# Fitting an antibody to the helices and loop of a DUF1778 protein

A surface that mixes greasy side chains, exposed backbone and both signs of charge poses a chemical problem: a binder must cover the nonpolar parts while compensating polar groups for the water they lose. Our example is a DUF1778 domain-containing protein from Sphingomonadaceae, and the binder is an antibody Fv.

Target sequence: MGSVDLSKMQTQIRSMTFERGTPDQIALWRDDLAEARANLVIEGLVPTADDDEMFAMMLDEGVPPRLMPSLILQLYPQDGRR

Starting design: VH: QVQLQESGPGLVKPSETLSLTCTVSGFSVSSSAWHWVRQAPGKGLEWLGVIFADERTYYNTPFTSRLTISVDTSKNQFSLKLSSVTAADTAVYYCAREFELAFDHWGQGTLVTVSS VL: EIVLTQSPDFQSVTPKEKVTITCRASQSILSLIHWYQQKPDQSPKLLIKHDNELESGIPSRFSGSGSGTDFTLTINSLEAEDAATYYCQQYNISSTTFGQGTKLEIK

Backbone model:
């Protein structure tokens, strides 16, 4: 279990309006994100367990990758005073 | 096509409550986030607040004590109430739909004048 | 809170010239910038979302760029119908902000 409470982020994403992926699209995006993750690991930038859980949740909600940066910046809980 | 139309009294007396309704067609009000934005004569756009599909609201800080945004799913409408108005609240009021984090549809706007 | 400051406030422009409008955030913003056009006596219209994504139906002479605190809207080869006020917007789920606007007039 990660240290980040994703339930608020998930609820917020569910209340937002955007074109959600079909199951086939989500499967393709999951492969794309897995490749991106592998490249980060090769460069020594290992995602945390919380990061992995966050991306899995976004894929399950059908969030297209093009919207992920904006949603992460606004909704993903981070340490520090924001 | 998604269409939004503001309605309500064009003249409101000082100290009273400004009340506007946005009627939504071509889309369910329960399926998006909806915003109110106003524009004083000759001035820029001022965001007032939002109501999300789960009816959670956020209000711009200056308005938190005076503003209420609500939704009526049976009429496919959302509404704004701004209490204790003054001449400074004279503006064109717009409703807007949020899609993909941007405001992609706007009503035509309605002028509300606060005057004795 | 984040303040968006646009430059210039006003500009007289000649058709066919390139016009650049800037939007500066008071601190690095956590979300992308959107741009709106408002012609006299009309509602705002979304031009560009997420810094650089042109909205459907918007002419390709409009483009956006930037990151962090500095963002620009560019109109390549200005048309007379582009005379309008332009607003940048920072979307925040609880605290959306608009710039003060940049008015373009035909010279």
């Amino acid at each position: 279990m990660g240290s980040v409470d994703l339930s608020k982020m998930q609820t917020q994403i569910r209340s937002m309006t955007f074109e959600r992926g079909t199951p086939d699209q989500i499967a393709l995006w999951r492969d794309d994100l897995a490749e991106a993750r592998a490249n980060l690991v090769i460069e020594g930038l290992v995602p945390t367990a919380d990061d992995d859980e966050m991306f899995a949740m976004m894929l399950d909600e059908g969030v297209p990758p093009r919207l992920m940066p904006s949603l992460i910046l606004q909704l993903y809980p981070q340490d520090g005073r924001r | 096509q998604v269409q939004l139309q503001e309605s309500g009294p064009g003249l409101v007396k000082p100290s009273e409550t400004l009340s506007l309704t946005c009627t939504v067609s071509g889309f369910s009000v329960s399926s998006s986030a909806w915003h109110w934005v106003r524009q004083a004569p000759g001035k820029g756009l001022e965001w007032l607040g939002v109501i999300f599909a789960d009816e959670r609201t956020y209000y711009n800080t200056p308005f938190t004590s005076r503003l209420t945004i609500s939704v009526d799913t049976s009429k496919n409408q959302f509404s704004l109430k701004l209490s204790s108005v003054t001449a400074a609240d004279t503006a064109v009021y717009y409703c807007a739909r949020e899609f993909e984090l941007a405001f992609d549809h706007w009503g035509q706007g309605t002028l509300v004048t606060v005057s004795s | 809170e984040i303040v968006l400051t646009q430059s210039p406030d006003f500009q007289s422009v000649t058709p066919k010239e390139k016009v650049t409008i800037t939007c500066r955030a008071s601190q690095s913003i956590l979300s992308l910038i959107h741009w709106y056009q408002q012609k006299p006596d009309q509602s705002p219209k979304l031009l560009i979302k997420h810094d650089n994504e042109l909205e459907s139906g918007i002419p390709s002479r409009f483009s956006g760029s930037g990151s962090g605190t500095d963002f620009t809207l560019t109109i390549n080869s200005l048309e007379a119908e582009d005379a309008a006020t332009y607003y940048c917007q920072q979307y925040n789920i609880s605290s959306t902000t608009f710039g003060q606007g940049t008015k373009l007039e035909i010279k």

Antibody residues are marked HC (heavy chain) or LC (light chain), and unmarked residues belong to the target. Numbering is sequential along each chain. The site comprises a loop, Met16 to Arg20, and helical residues including Gln12, Ser15, Arg66 and Gln74.

All structures and effects are computed rather than measured, with outcomes reflecting how a prediction model rates the interface. Each trial is compared with the parent, the best design so far, and its mutations are kept only if it ranks higher.

## Trial 1: HC Ala33Gly, HC Arg56Thr, LC Ile93Pro

In the parent, HC Ala33 grazes Thr17 and HC Arg56 hydrogen-bonds to Gln12. LC Ile93 lies against Gln12, Met16 and Leu75, and its backbone bonds to Gln74. The triple mutant ranks lower, and the model cannot place it reliably. Proline, which lacks a backbone NH, is one suspect.

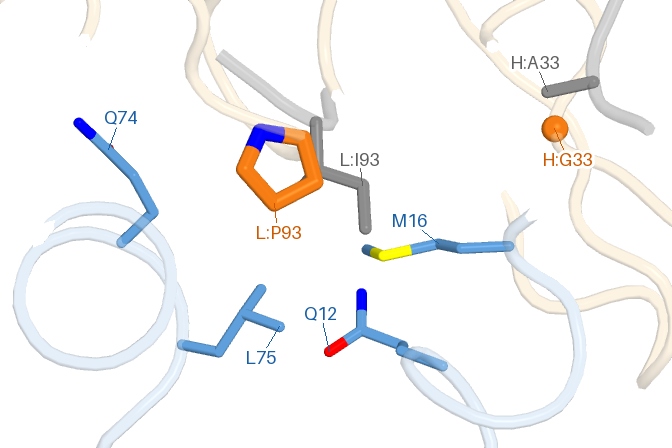
LC Ile93Pro and HC Ala33Gly with Gln12, Met16, Gln74 and Leu75; old side chains are gray, new ones orange and target residues blue. Throughout, dashed lines are the polar contacts of just the one model drawn; a bond that most other predictions lack is treated as absent in the text.

## Trial 2: HC Arg56His, HC Glu100Val

HC Arg56 bonds to Gln12, while HC Glu100 pairs backbone to backbone with Thr17, rests on Phe18 and forms a salt bridge with Arg66. Replacing both is predicted to be deleterious. No dependable pose emerges, but valine cannot form a salt bridge, which may contribute.

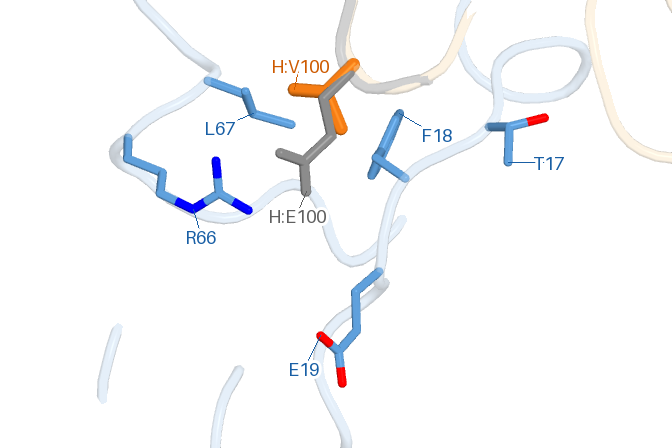
HC Glu100Val, laid onto the parent's pose, with Thr17, Phe18 and Arg66.

## Trial 3: HC Ala53Lys

HC Ala53, in CDR-H2, sits against Ser15. The lysine variant is predicted to bind better and becomes the parent. It keeps the Ser15 contact, yet brings a positive charge near Arg20, and HC Ser32 loses its hydrogen bond to Thr17. These contacts do not explain the gain.

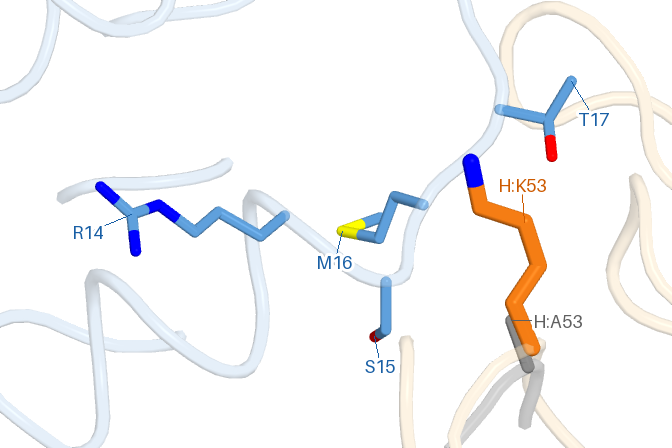
HC Ala53Lys beside Arg14, Ser15, Met16 and Thr17.

## Trial 4: LC Tyr91Phe, LC Asn92Ser

In CDR-L3, LC Tyr91 covers Met16 and bonds through its backbone to Gln74, which LC Asn92 also touches. By the model, the double mutant is far less likely to bind. Its placement is uncertain, and either the lost hydroxyl or the lost amide could be responsible.

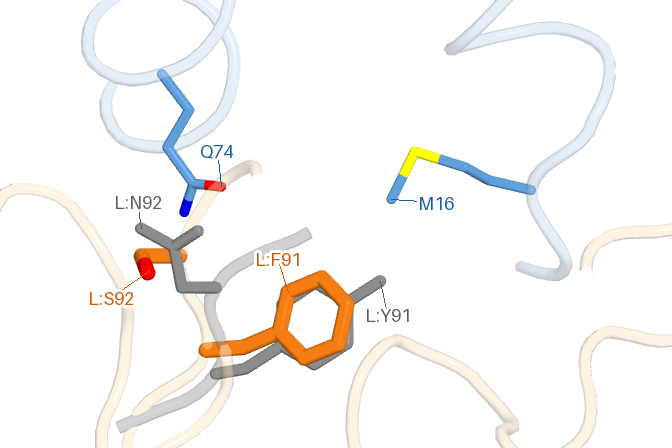
LC Tyr91Phe and LC Asn92Ser, superimposed on the parent's pose, with Met16 and Gln74.

## Trial 5: HC Ser32Ala, LC Leu30Ala

HC Ser32 now only brushes Thr17, and LC Leu30 leans on Pro69. The two alanines are predicted to be beneficial and are carried forward. Both contacts persist, so a methyl group appears sufficient at Pro69, although neither mutation can take sole credit.

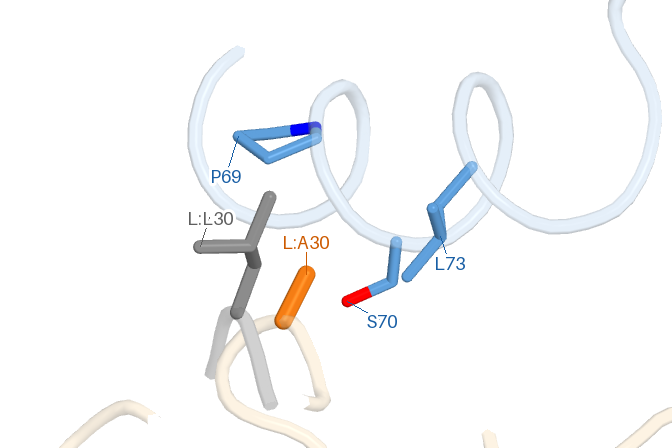
LC Leu30Ala near Pro69, Ser70 and Leu73.

## Trial 6: LC Ile93Pro

LC Ile93 nestles among Gln12, Met16, Gln74 and Leu75, with a backbone hydrogen bond to Gln74. With proline here, the design ranks far lower and has no reliable pose. Proline restricts the backbone, cannot donate a hydrogen bond and has less nonpolar reach, so it probably disrupts both kinds of contact.

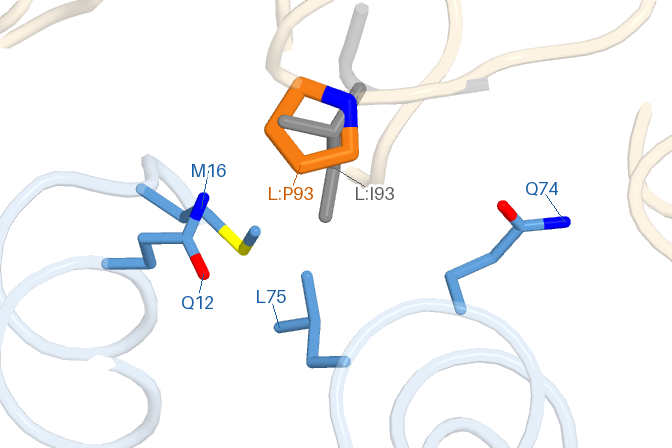
LC Ile93Pro among Gln12, Met16, Gln74 and Leu75.

## Trial 7: HC Glu98Asp, HC Glu100Asp, LC Leu32Ser

HC Glu98 skims Met16 and Thr17, and LC Leu32 rests on Ser70. HC Glu100 engages Thr17, Phe18 and Arg66, and bonds to the backbone of Glu19, close to that residue's negative charge. The variant is expected to be a stronger binder, and all three mutations stay.

HC Asp100 retains the Thr17 backbone pairing and the Arg66 salt bridge while giving up Phe18 and Glu19. HC Asp98 and LC Ser32 lightly touch Thr17 and Ser70, respectively, and HC Lys53 gains a backbone pairing with Ser15. The shorter acid at HC 100 may ease repulsion from Glu19, but its effect is not isolated.

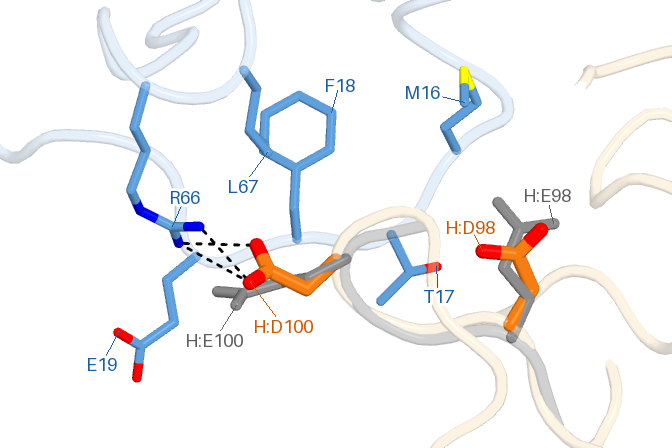
HC Glu100Asp and HC Glu98Asp with Met16, Thr17, Phe18, Glu19 and Arg66.

## Trial 8: LC Ile29Val

LC Ile29 has no consistent contact with the target. Valine ranks higher and joins the parent. It just reaches Leu73, while LC Ala30 stops packing against that residue. CDR-L1 may settle differently, but the contacts offer no clear explanation.

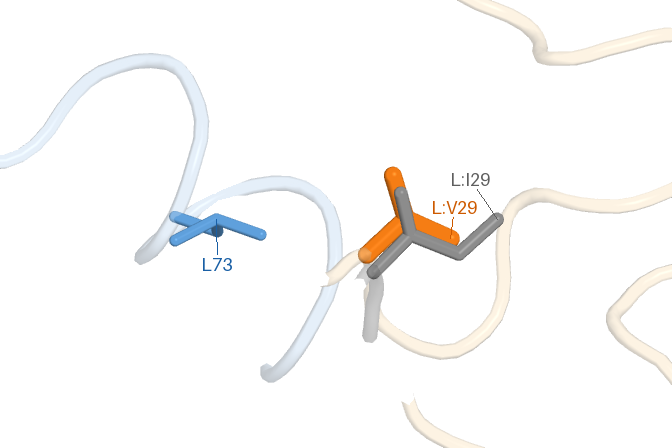
LC Ile29Val near Leu73.

## Trial 9: HC Asp100Val

HC Asp100 holds Thr17 by its backbone and Arg66 by its carboxylate. Valine is predicted to be strongly deleterious, and the model finds no convincing pose. The likely cost is the salt bridge, since a branched hydrocarbon cannot balance arginine's charge.

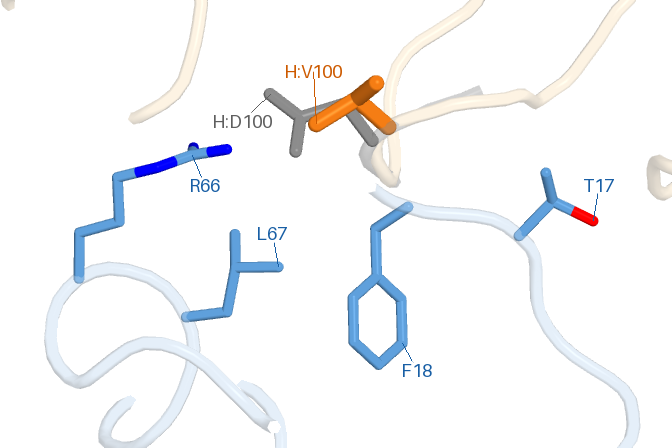
HC Asp100Val, laid onto the parent's pose, with Thr17, Phe18, Arg66 and Leu67.

## Trial 10: HC Ala32Ser, LC Val29Ile

HC Ala32 and LC Val29 make glancing contact with Thr17 and Leu73, respectively. With both starting residues restored, the design is predicted to bind worse. The serine packs against Thr17 and hydrogen-bonds to it, while the isoleucine still grazes Leu73. Undoing trial 8 could account for the loss; an added hydrogen bond does not guarantee a net gain.

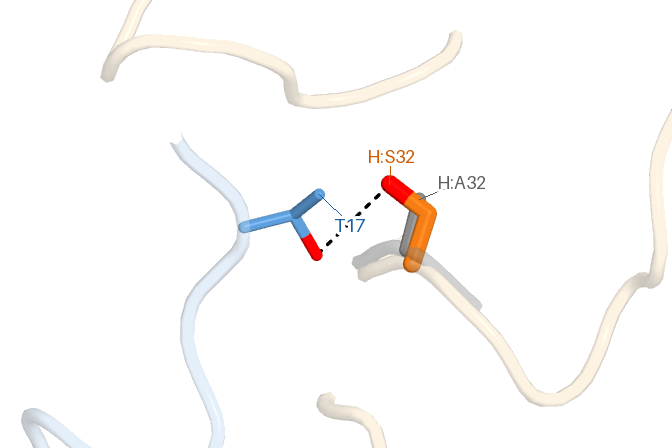
HC Ala32Ser beside Thr17.

## Trial 11: LC Glu53Thr, LC Asn92Asp

LC Glu53 also forms a salt bridge with Arg66, and LC Asn92 brushes Gln74. This pair of mutations ranks lower. The threonine makes no lasting contact, and the aspartate remains marginal at Gln74. Losing the salt bridge is a plausible cause, though the new charge may also matter.

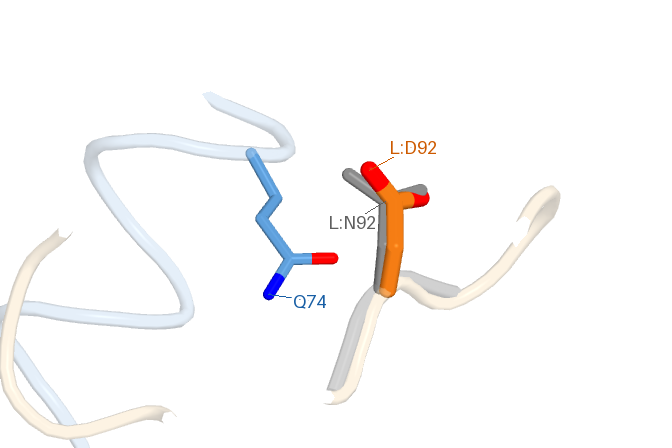
LC Asn92Asp next to Gln74.

## Trial 12: HC Phe52Leu, HC Asp100Trp, LC Ala30Gly

HC Phe52 spans Gln12, Ser15 and Met16, HC Asp100 links Thr17 and Arg66, and LC Ala30 meets Pro69. The mutant is expected to be a much weaker binder. It cannot be placed with confidence, and lost charge, added bulk and reduced packing are all possible causes.

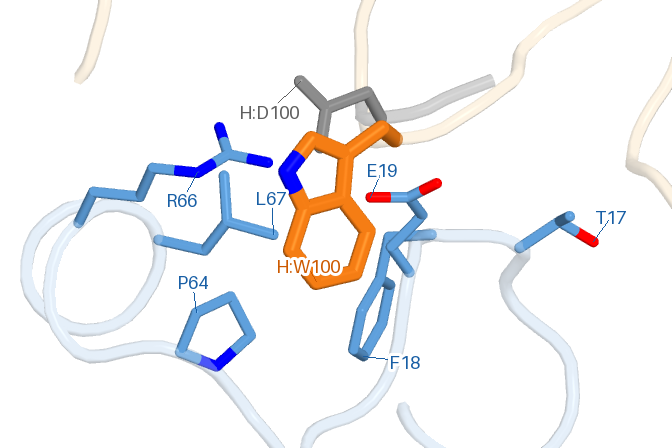
HC Asp100Trp, superimposed on the parent's pose, with Thr17, Phe18, Pro64 and Arg66.

## Trial 13: HC Asp98Gln

HC Asp98, in CDR-H3, scarcely contacts Thr17. The glutamine variant is predicted to bind far worse. Glutamine only skims Met16 and Thr17, but its surroundings shift: CDR-H1 gains contacts with Thr17 and HC Phe99 with Glu19, while CDR-H2 loses contacts with Ser15 and Met16. Since earlier parents accommodate the similarly sized glutamate, an acid here may help position the heavy-chain loops.

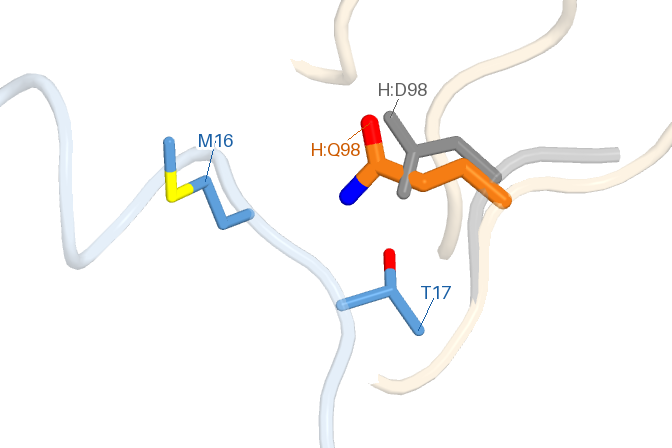
HC Asp98Gln with Met16 and Thr17.

## Trial 14: HC Asp54Asn

HC Asp54 lies against Ser15. Exchanging the acid for its amide is predicted to be neutral, so the parent stays. Asparagine preserves the contact, while HC Arg56 loses its bond to Gln12. Neither that bond nor the charge at HC 54 seems essential.

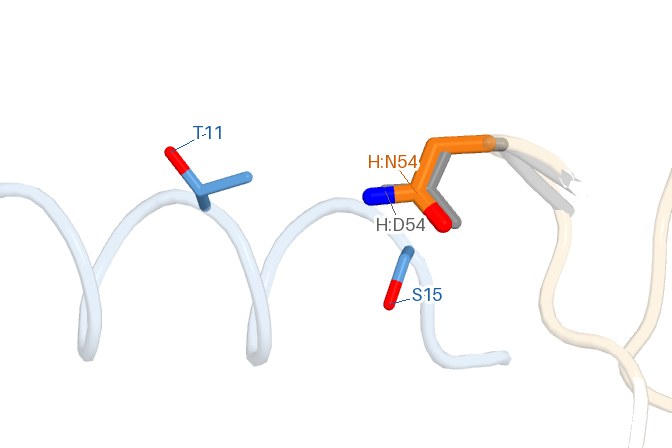
HC Asp54Asn near Thr11 and Ser15.

## Trial 15: HC Arg56Asn, HC Asp100Gln

HC Arg56 bonds to Gln12, and HC Asp100 to Thr17 and Arg66. By the model, the variant is less likely to bind. Asparagine hardly reaches Gln12. Glutamine keeps the Thr17 pairing and touches Phe18, but offers Arg66 a neutral hydrogen-bonding partner, probably an incomplete substitute for an acid.

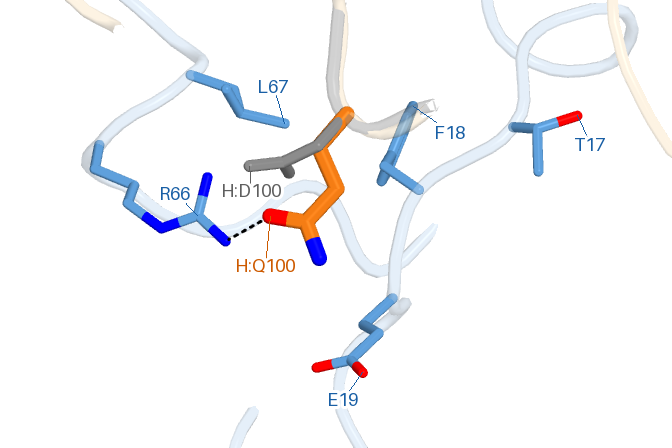
HC Asp100Gln with Thr17, Phe18 and Arg66.

## Trial 16: HC Glu55Arg, HC Arg56Thr

HC Glu55 has no regular partner on the target, whereas HC Arg56 bonds to Gln12. The double mutant ranks about level with the parent and is not kept. Neither new residue makes steady contact. The Gln12 bond again looks dispensable, which points toward the other mutations in trials 1, 2 and 15.

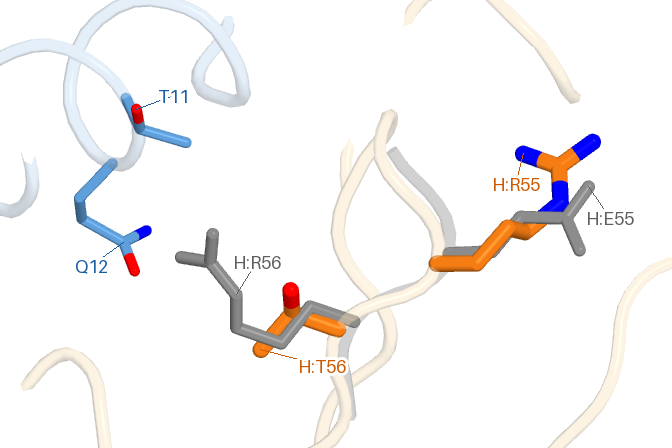
HC Arg56Thr and HC Glu55Arg with Thr11 and Gln12.

## Trial 17: HC Tyr58Ile, HC Asp100Ser, LC Ser28Gly

HC Tyr58 grazes Gln12, LC Ser28 grazes Leu73, and HC Asp100 engages Thr17 and Arg66. Together, the mutations are predicted to be strongly deleterious. Serine keeps the Thr17 pairing without the salt bridge, isoleucine leaves Gln12, and glycine stays near Leu73. Contacts appear elsewhere, but HC Phe52 no longer packs against Met16, nor LC Ile93 against Gln74. The missing acid is again a likely contributor.

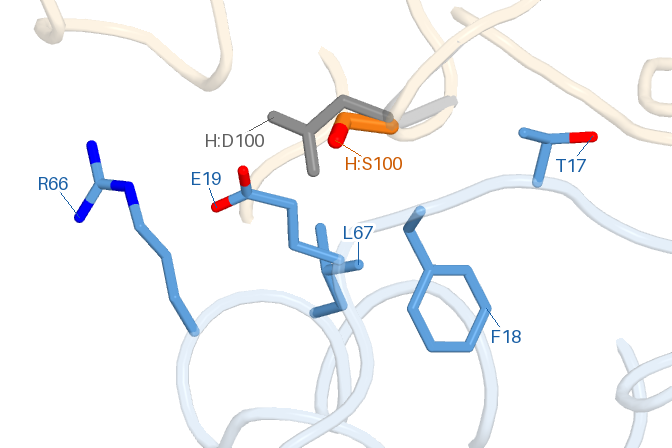
HC Asp100Ser with Thr17, Glu19, Arg66 and Leu67.

## Trial 18: LC Asp51Ala

LC Asp51, in CDR-L2, makes no sustained target contact. Alanine ranks lower. It makes none either, and LC Ser32 gains a hydrogen bond to Ser70. The contacts leave this loss unexplained, although an effect on loop shape or overall charge is possible.

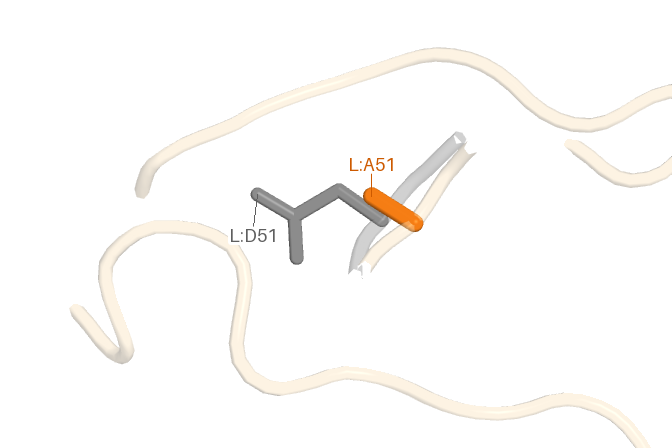
LC Asp51Ala, with no target residue close enough to draw.

## The resulting design

The best design is the one from trial 8, which ranks far above the start. It carries HC Ser32Ala, HC Ala53Lys, HC Glu98Asp, HC Glu100Asp, LC Ile29Val, LC Leu30Ala and LC Leu32Ser, and its interface is predicted with confidence.

Final sequence: VH: QVQLQESGPGLVKPSETLSLTCTVSGFSVSSAAWHWVRQAPGKGLEWLGVIFKDERTYYNTPFTSRLTISVDTSKNQFSLKLSSVTAADTAVYYCARDFDLAFDHWGQGTLVTVSS VL: EIVLTQSPDFQSVTPKEKVTITCRASQSVASSIHWYQQKPDQSPKLLIKHDNELESGIPSRFSGSGSGTDFTLTINSLEAEDAATYYCQQYNISSTTFGQGTKLEIK

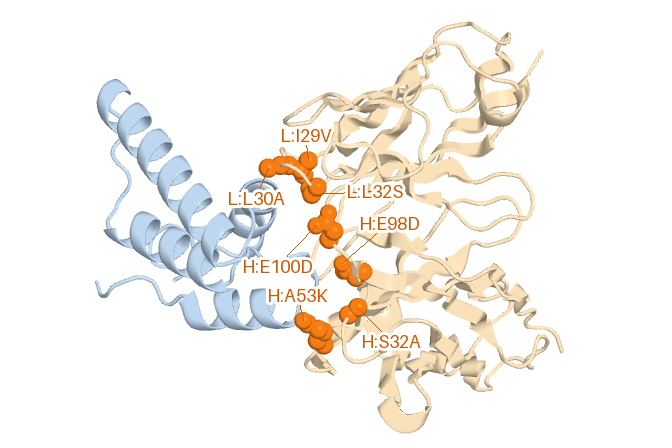
The final complex, with the target pale blue, the binder pale orange and side chains that differ from the start as orange spheres.

## What this target wants from a binder

The predictions favor acids facing Arg66: aspartate at HC 100, whose backbone also pairs with Thr17, and probably glutamate at LC 53. Around Met16, the favored design retains aromatic and aliphatic side chains at HC Phe52, HC Leu101, LC Tyr91 and LC Ile93, the last two also bonding to Gln74 through their backbones.

For less evident reasons, the model prefers lysine at HC 53, valine at LC 29, and acids at HC 98 and LC 51. Small residues suit HC 32, LC 30 and LC 32, though that evidence comes from combined mutations. HC 54 to 56 appear tolerant of change.

The predictions argue against uncharged residues at HC 100, glutamine at HC 98, proline at LC 93, and trimming LC Tyr91 and LC Asn92 together. They also caution against assuming that a residue with little target contact is free to change.